The target is a DUF2116 family Zn-ribbon domain-containing protein from a Bacteroidales bacterium.

Target sequence: METKRHCKRCGERFVGRSDKIFCCDSCRNDYHNYLRRERNKGMNRVNRILSRNREIIRSLLSRSIESIDTRELSMLAFDFGYFTSMDKRILGRTCYHIYEYCYYYSANGEVHFSLKE

Starting minibinder sequence: DDELDYYLGGADPEVRERVAQRVRELYRRNPEFRELMREAYLLLLAAEDDDDDEDEAEQRAYARRQLAVRLLSVLRKEGFSSSEIFLVLRLVFQ

Predicted structure:
Amino acid sequence: METKRHCKRCGERFVGRSDKIFCCDSCRNDYHNYLRRERNKGMNRVNRILSRNREIIRSLLSRSIESIDTRELSMLAFDFGYFTSMDKRILGRTCYHIYEYCYYYSANGEVHFSLKE
Amino acid sequence: DDELDYYLGGADPEVRERVAQRVRELYRRNPEFRELMREAYLLLLAAEDDDDDEDEAEQRAYARRQLAVRLLSVLRKEGFSSSEIFLVLRLVFQ
Repeated sequence: METKRHCKRCGERFVGRSDKIFCCDSCRNDYHNYLRRERNKGMNRVNRILSRNREIIRSLLSRSIESIDTRELSMLAFDFGYFTSMDKRILGRTCYHIYEYCYYYSANGEVHFSLKE
Repeated sequence: DDELDYYLGGADPEVRERVAQRVRELYRRNPEFRELMREAYLLLLAAEDDDDDEDEAEQRAYARRQLAVRLLSVLRKEGFSSSEIFLVLRLVFQ
């Protein structure tokens, strides 16, 4: 006597053991790939923002621009809410890191960039 | 130039006129600046023809950022202050 089951990915009927959830390996792989993408949605969004910030710093440094007014930086679509880490340096200044780059704020409303050593 | 004055609205009238004069002079004498302004204009026109694919929007945003960085670099070399540069960038990219 055959047991009729429905594939969890495509919905098609198939015949199989009680522990078989997918009609084929392709549907199983597609379903697990979908779940992985859904779990990673928030991380992928944050990674995109960090990548954009990193690209902006790289572009500025490649043109020997080591400091910029915060309003100018905002016009470049830099997102001040996203960085990879922060720490304090000598004199209590907070340094923000975006991977291999770091930046800090100065009293005159500028942001200063450098390549991390 | 009326639009330049409009977008510089809220700034000291003497500052706006000084910035406008410097921008016009730079445009006349600097081929790189002319090319950048033309590229920014073409990018603006391309954005109006909007068939928003997310990938196309990202490519336009990238191009806009690269143009803005190039423009910033030219303006700094020409001795514009940060306040003047901010006003010019605001005018061009809104």

All structures and shifts in binding described here are computed predictions, with no measurement to confirm them.

## Trial 1: S73A

What does S73A, in the binder's helix 4, do to binding?

Result: Predicted affinity is essentially unchanged. Serine and alanine both only graze target R63 and I65, so the hydroxyl seems to add little. The starting design remains the template, the best design so far, on which each new swap is made.

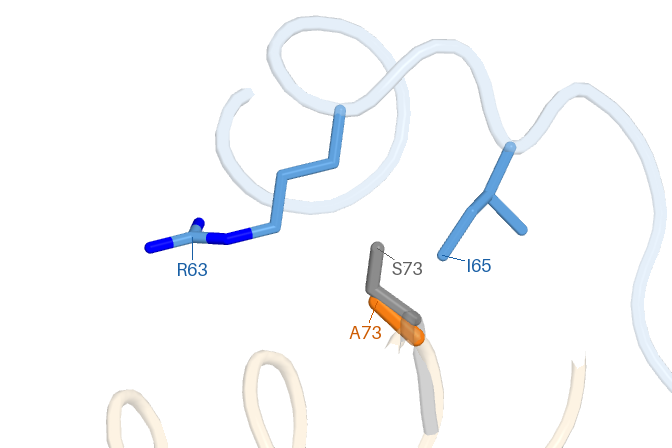
S73A near target R63 and I65, with the old side chain gray, the new one orange and target residues blue. These views use one predicted model apiece and draw its polar contacts as dashes; the description keeps to bonds found in a majority of the models.

## Trial 2: E58R and Q66M

How does the binder fare with E58R and Q66M, both in helix 4?

Result: It is about as likely to bind, by the model, so the template stays. Binder position 58 loses a faint contact with target R48. Binder Q66 hydrogen-bonds to target E55 and S59, whereas methionine rests against S59, perhaps offsetting the lost bonds.

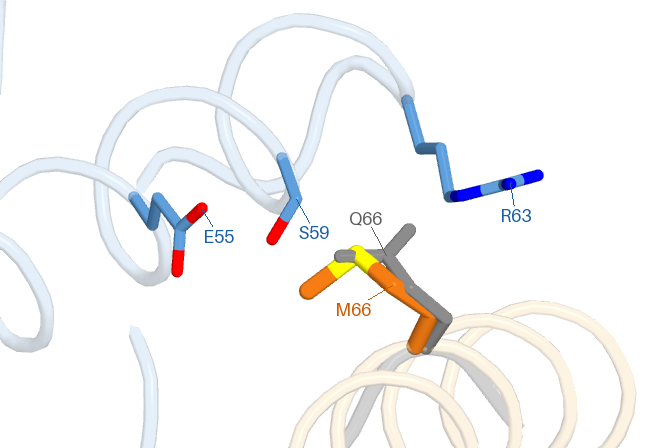
Q66M with target E55, S59 and R63.

## Trial 3: R76Q and S82A

What follows from pairing R76Q in helix 4 with S82A in helix 5?

Result: The pair is predicted to diminish binding and is dropped. Glutamine loses arginine's hydrogen bond to the backbone of target S67. Alanine settles against target D69, which serine only brushes, and binder S83 gains a hydrogen bond to target R71. Losing the long, positive side chain may outweigh these gains, though neither swap is tested alone.

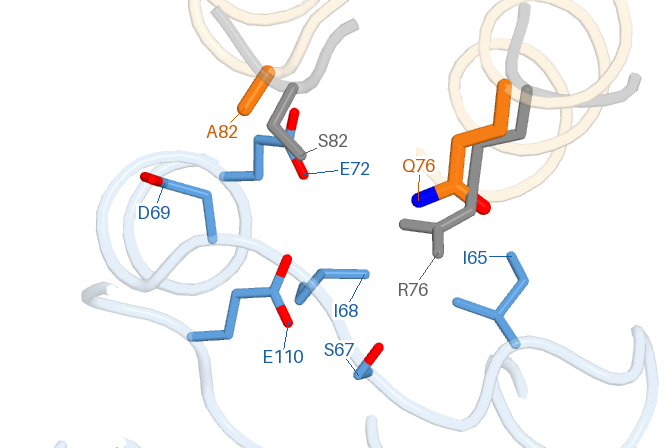
R76Q and S82A with target I65, S67, I68, D69 and E72.

## Trial 4: Q66Y

What happens when Q66Y puts an aromatic ring on helix 4?

Result: Predicted affinity decreases, and glutamine stays. Tyrosine gives up the hydrogen bonds to target E55 and S59 and only skims R63. Binder R65 also loses its salt bridge to target E55, suggesting that the ring disturbs its neighbors.

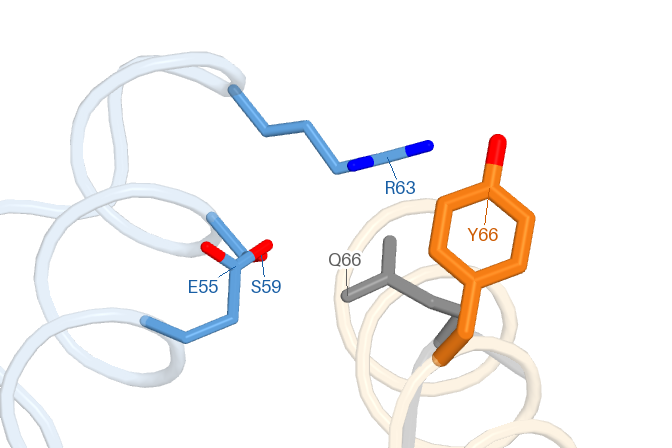
Q66Y beside target E55, S59 and R63.

## Trial 5: R65K and R70L

How do the helix 4 swaps R65K and R70L affect binding?

Result: The design is far less likely to bind, by the model, and is discarded. In the template, binder R65 lies against target R52, I56 and L76 and forms a salt bridge with E55, while binder R70 sits near the similarly charged target R63. The variant cannot be placed reliably, so its contacts cannot show which swap is responsible.

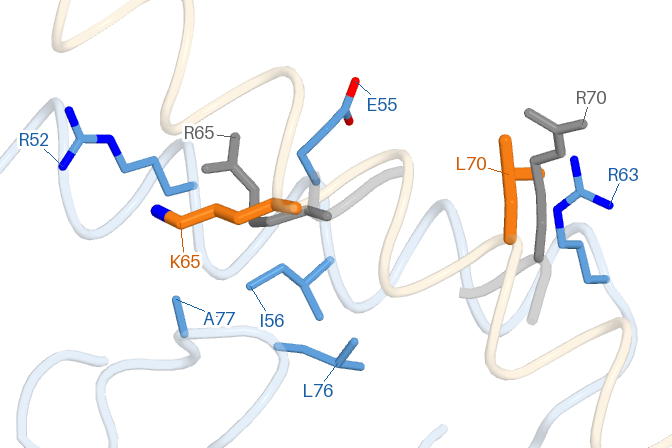
R65K and R70L with target R52, E55, I56, R63 and L76.

## Trial 6: L72G

What is the effect of L72G in helix 4?

Result: Predicted affinity decreases sharply, so leucine stays. Binder L72 nestles against target I65, I68 and E72, and the variant has no dependable docking position. Glycine removes that hydrophobic side chain and may also loosen the helix.

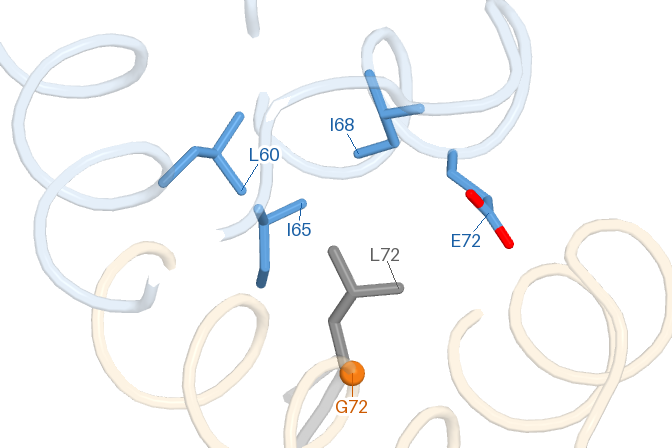
L72G laid onto the template's pose, with target L60, I65, I68 and E72.

## Trial 7: R90K

Does R90K, in helix 5, change the prediction?

Result: Predicted binding holds steady, and the template is retained. Lysine keeps the positive charge and leans on target M75, which arginine hardly reaches, but the closer contact brings no evident benefit.

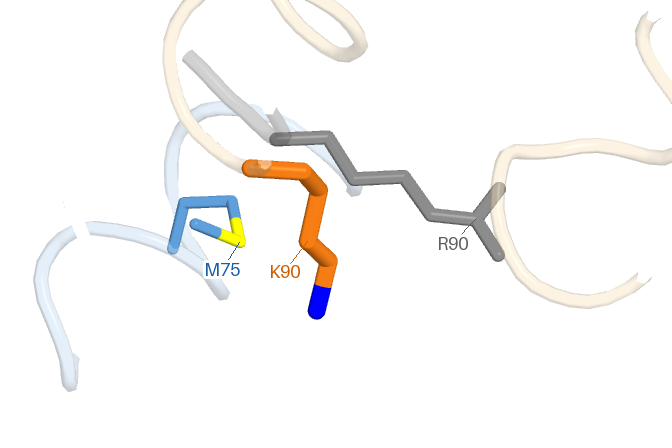
R90K beside target M75.

## Trial 8: V69H and R90N

What comes of combining V69H in helix 4 with R90N in helix 5?

Result: These swaps are predicted to diminish binding greatly and are set aside. Binder V69 sits among target S59, L60, R63 and L76, whereas binder R90 only grazes target M75. A larger, polar histidine plausibly fits valine's niche poorly, but the variant's placement is uncertain and neither swap is isolated.

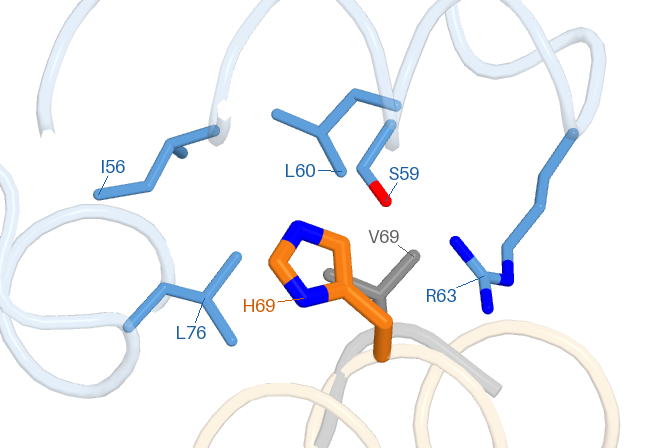
V69H among target I56, S59, L60, R63 and L76.

## Trial 9: Y62S

How does binding respond to Y62S in helix 4?

Result: Predicted affinity stays level, leaving the template as it is. Tyrosine lies against target E55, while serine makes no lasting contact, so this ring appears dispensable.

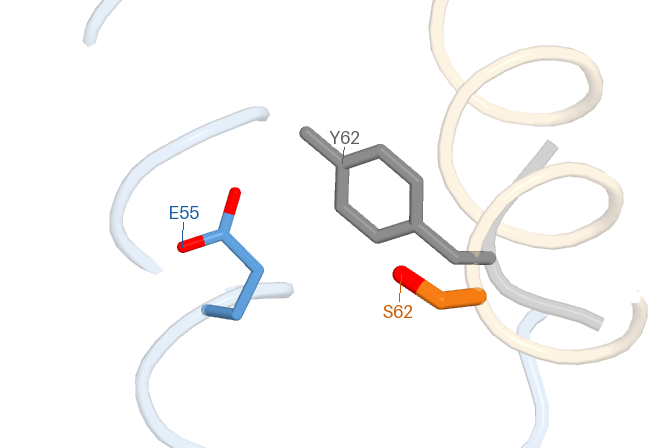
Y62S near target E55.

## Trial 10: R76K

What does R76K do in helix 4?

Result: Binding is about equally likely, by the model, and arginine stays. Lysine trades the hydrogen bond to the target's S67 backbone for packing against I65 and I68 and a salt bridge with E72. Alongside trial 3, this suggests that a long, positive side chain suits the site.

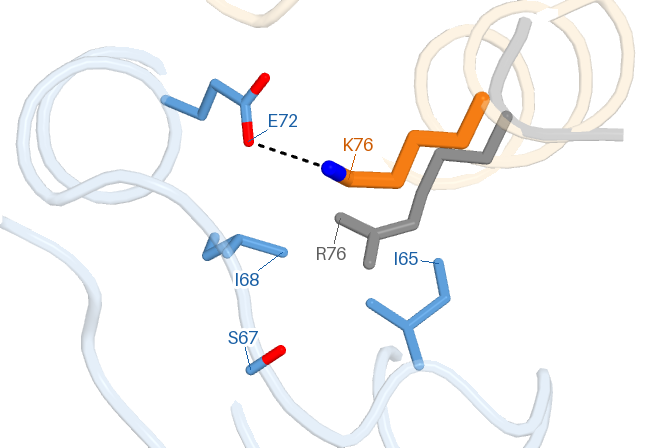
R76K with target I65, S67, I68 and E72.

## Trial 11: E3P

What happens with E3P, in the binder's helix 1?

Result: The swap is predicted to boost binding and joins the template. Neither residue makes steady contact with the target, so direct contacts do not explain the gain. Proline often suits the start of a helix and might steady this one.

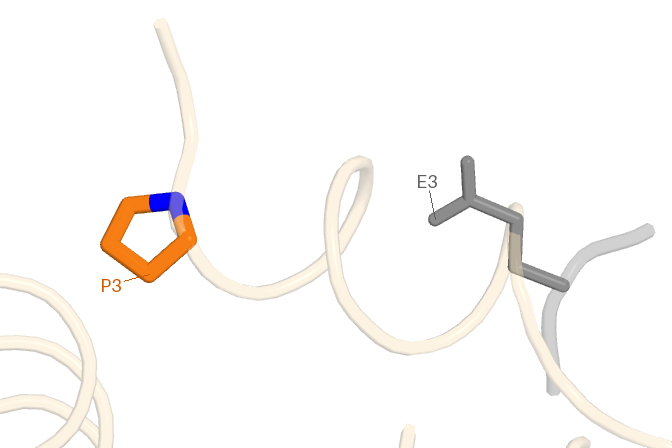
E3P, with the old binder laid onto the new pose and no target residue near enough to draw.

## Trial 12: L72F and L89Q

How does the template respond to L72F in helix 4 plus L89Q in helix 5?

Result: Predicted affinity decreases steeply, and both leucines stay. Phenylalanine still meets target I65, I68 and E72, and glutamine meets target M75, as leucine does in this template. However, target E72 loses its salt bridge with binder R76 and its packing with binder I85, while binder E32 gains a salt bridge to target R63. Added bulk, added polarity or both may shift the fit.

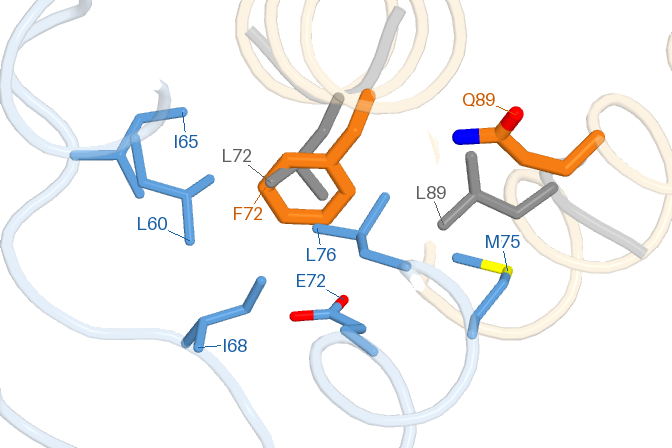
L72F and L89Q with target I65, I68, E72 and M75.

## Trial 13: Q66D and F86Y

What do Q66D in helix 4 and F86Y in helix 5 do together?

Result: There is no clear change in predicted affinity, so the pair is not adopted. Aspartate loses glutamine's hydrogen bonds to target E55 and S59 and only brushes R63. Tyrosine preserves the aromatic packing against target R71 and M75.

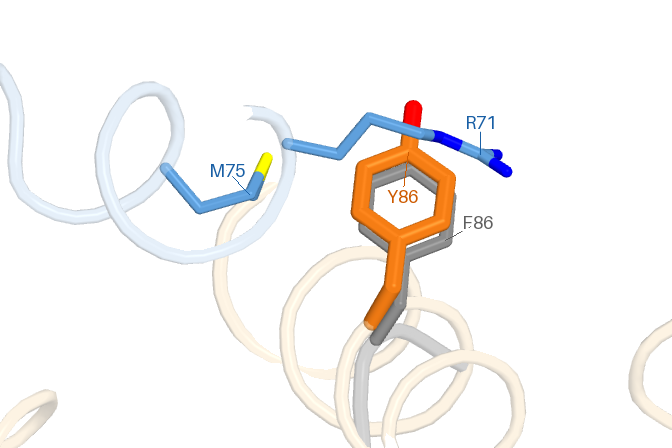
F86Y beside target R71 and M75.

## Trial 14: S82L and F86A

Where do S82L and F86A, both in helix 5, leave the design?

Result: By the model, it is much less likely to bind, and the template stands. Leucine touches target E72 but cannot form serine's hydrogen bond to it, and binder I85 loses contact with that glutamate. Alanine still reaches target M75 but no longer R71. Either swap could account for the decline.

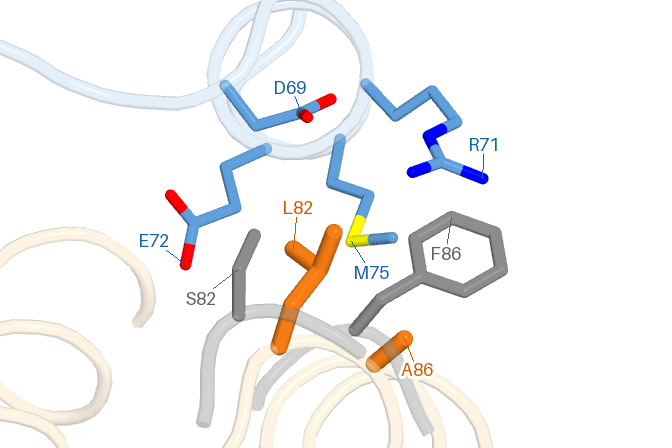
S82L and F86A with target D69, R71, E72 and M75.

## Trial 15: L72R

What follows when L72R adds a positive charge to helix 4?

Result: The swap is predicted to diminish binding severely and is rejected. Leucine's packing against target I65, I68 and E72 gives way to a complex with no trustworthy arrangement. Despite the nearby glutamate, the isoleucines probably call for a nonpolar partner, in keeping with trial 6.

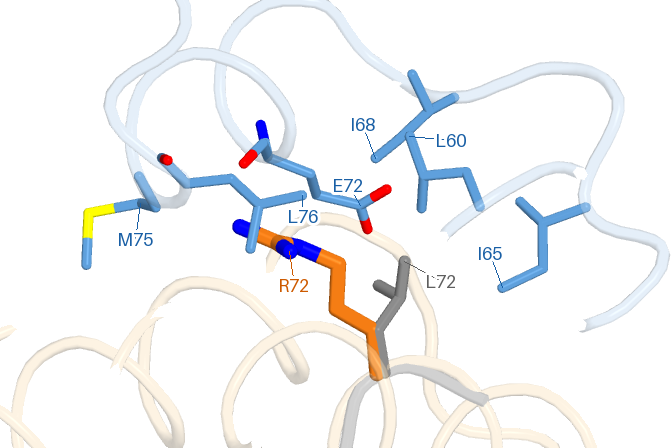
L72R laid onto the template's pose, with target L60, I65, I68 and E72.

## Trial 16: Q66L and A68N

How do Q66L and A68N, close together in helix 4, affect binding?

Result: A large decrease in predicted affinity rules the pair out. Leucine loses the hydrogen bonds to target E55 and S59, while asparagine, like alanine, only skims target L76. Target E72 gains packing with binder S82 but loses it with binder I85. These changes do not clearly explain so large a drop.

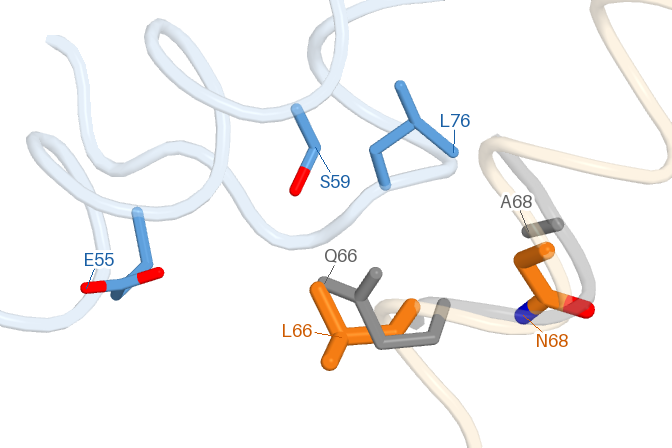
Q66L and A68N with target E55, S59 and L76.

## Trial 17: R70D and F86Y

What is the effect of R70D in helix 4 together with F86Y in helix 5?

Result: Predicted affinity increases, and both swaps enter the template. Binder R70 holds a positive charge against target R63, whereas aspartate forms a salt bridge with it. That target arginine also gains a hydrogen bond from binder Q66 and packing from binder V69. Tyrosine keeps phenylalanine's contacts with target R71 and M75. Turning repulsion into attraction is a plausible explanation, but neither swap is tested alone.

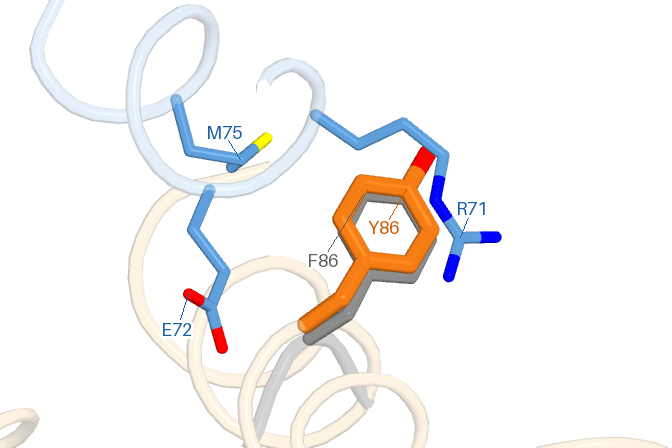
F86Y with target R71, E72 and M75.

## Trial 18: Q66Y and E78R

What happens when helix 4 takes both Q66Y and E78R?

Result: Binding becomes less likely, by the model, so neither is kept. Tyrosine replaces glutamine's hydrogen bonds to target S59 and R63 with a bond to target R58. Binder position 78 makes no lasting target contact before or after. The decline is consistent with Q66Y alone in trial 4.

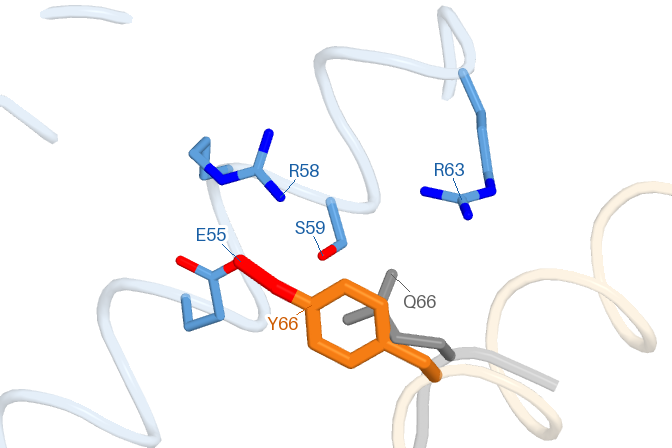
Q66Y with target E55, R58, S59 and R63.

## What the predictions favor

The best design overall carries E3P, R70D and F86Y, and its predicted affinity is far above that of the starting design.

Final sequence: DDPLDYYLGGADPEVRERVAQRVRELYRRNPEFRELMREAYLLLLAAEDDDDDEDEAEQRAYARRQLAVDLLSVLRKEGFSSSEIYLVLRLVFQ

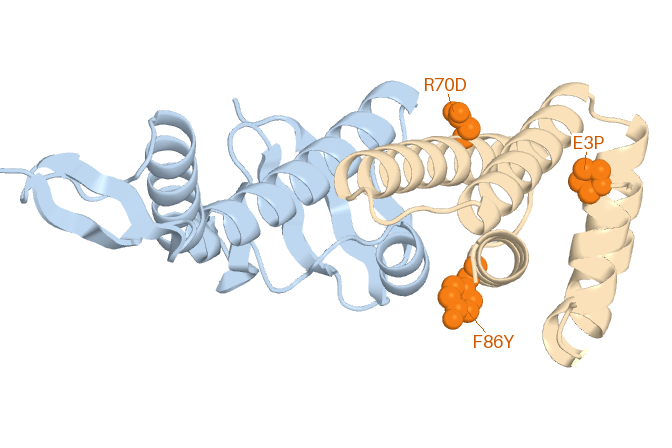
The whole final complex, with the target pale blue, the binder pale orange and side chains that differ from the start as orange spheres.

Binder helices 4 and 5 carry the confidently modelled interface. The predictions favor aliphatic side chains at its center: binder V69 against target L60 and L76, and binder L72 against target I65 and I68. Beside these, they favor keeping binder R65 along target I56 and L76, an aromatic ring at binder position 86 against target R71 and M75, and binder L89 against M75.

Around this core, they favor complementary polar groups. Target R63 pairs with binder D70 and Q66, while target E72 takes a positive residue at binder position 76, a hydrogen bond from binder S82 and packing from binder I85. Away from the interface, proline is favored at binder position 3.

In the binder, the predictions argue against glycine or arginine at 72 and tyrosine at 66. Less certainly, because the swaps come in pairs, they also disfavor histidine at 69, alanine at 86 and changes that pull I85 away from target E72.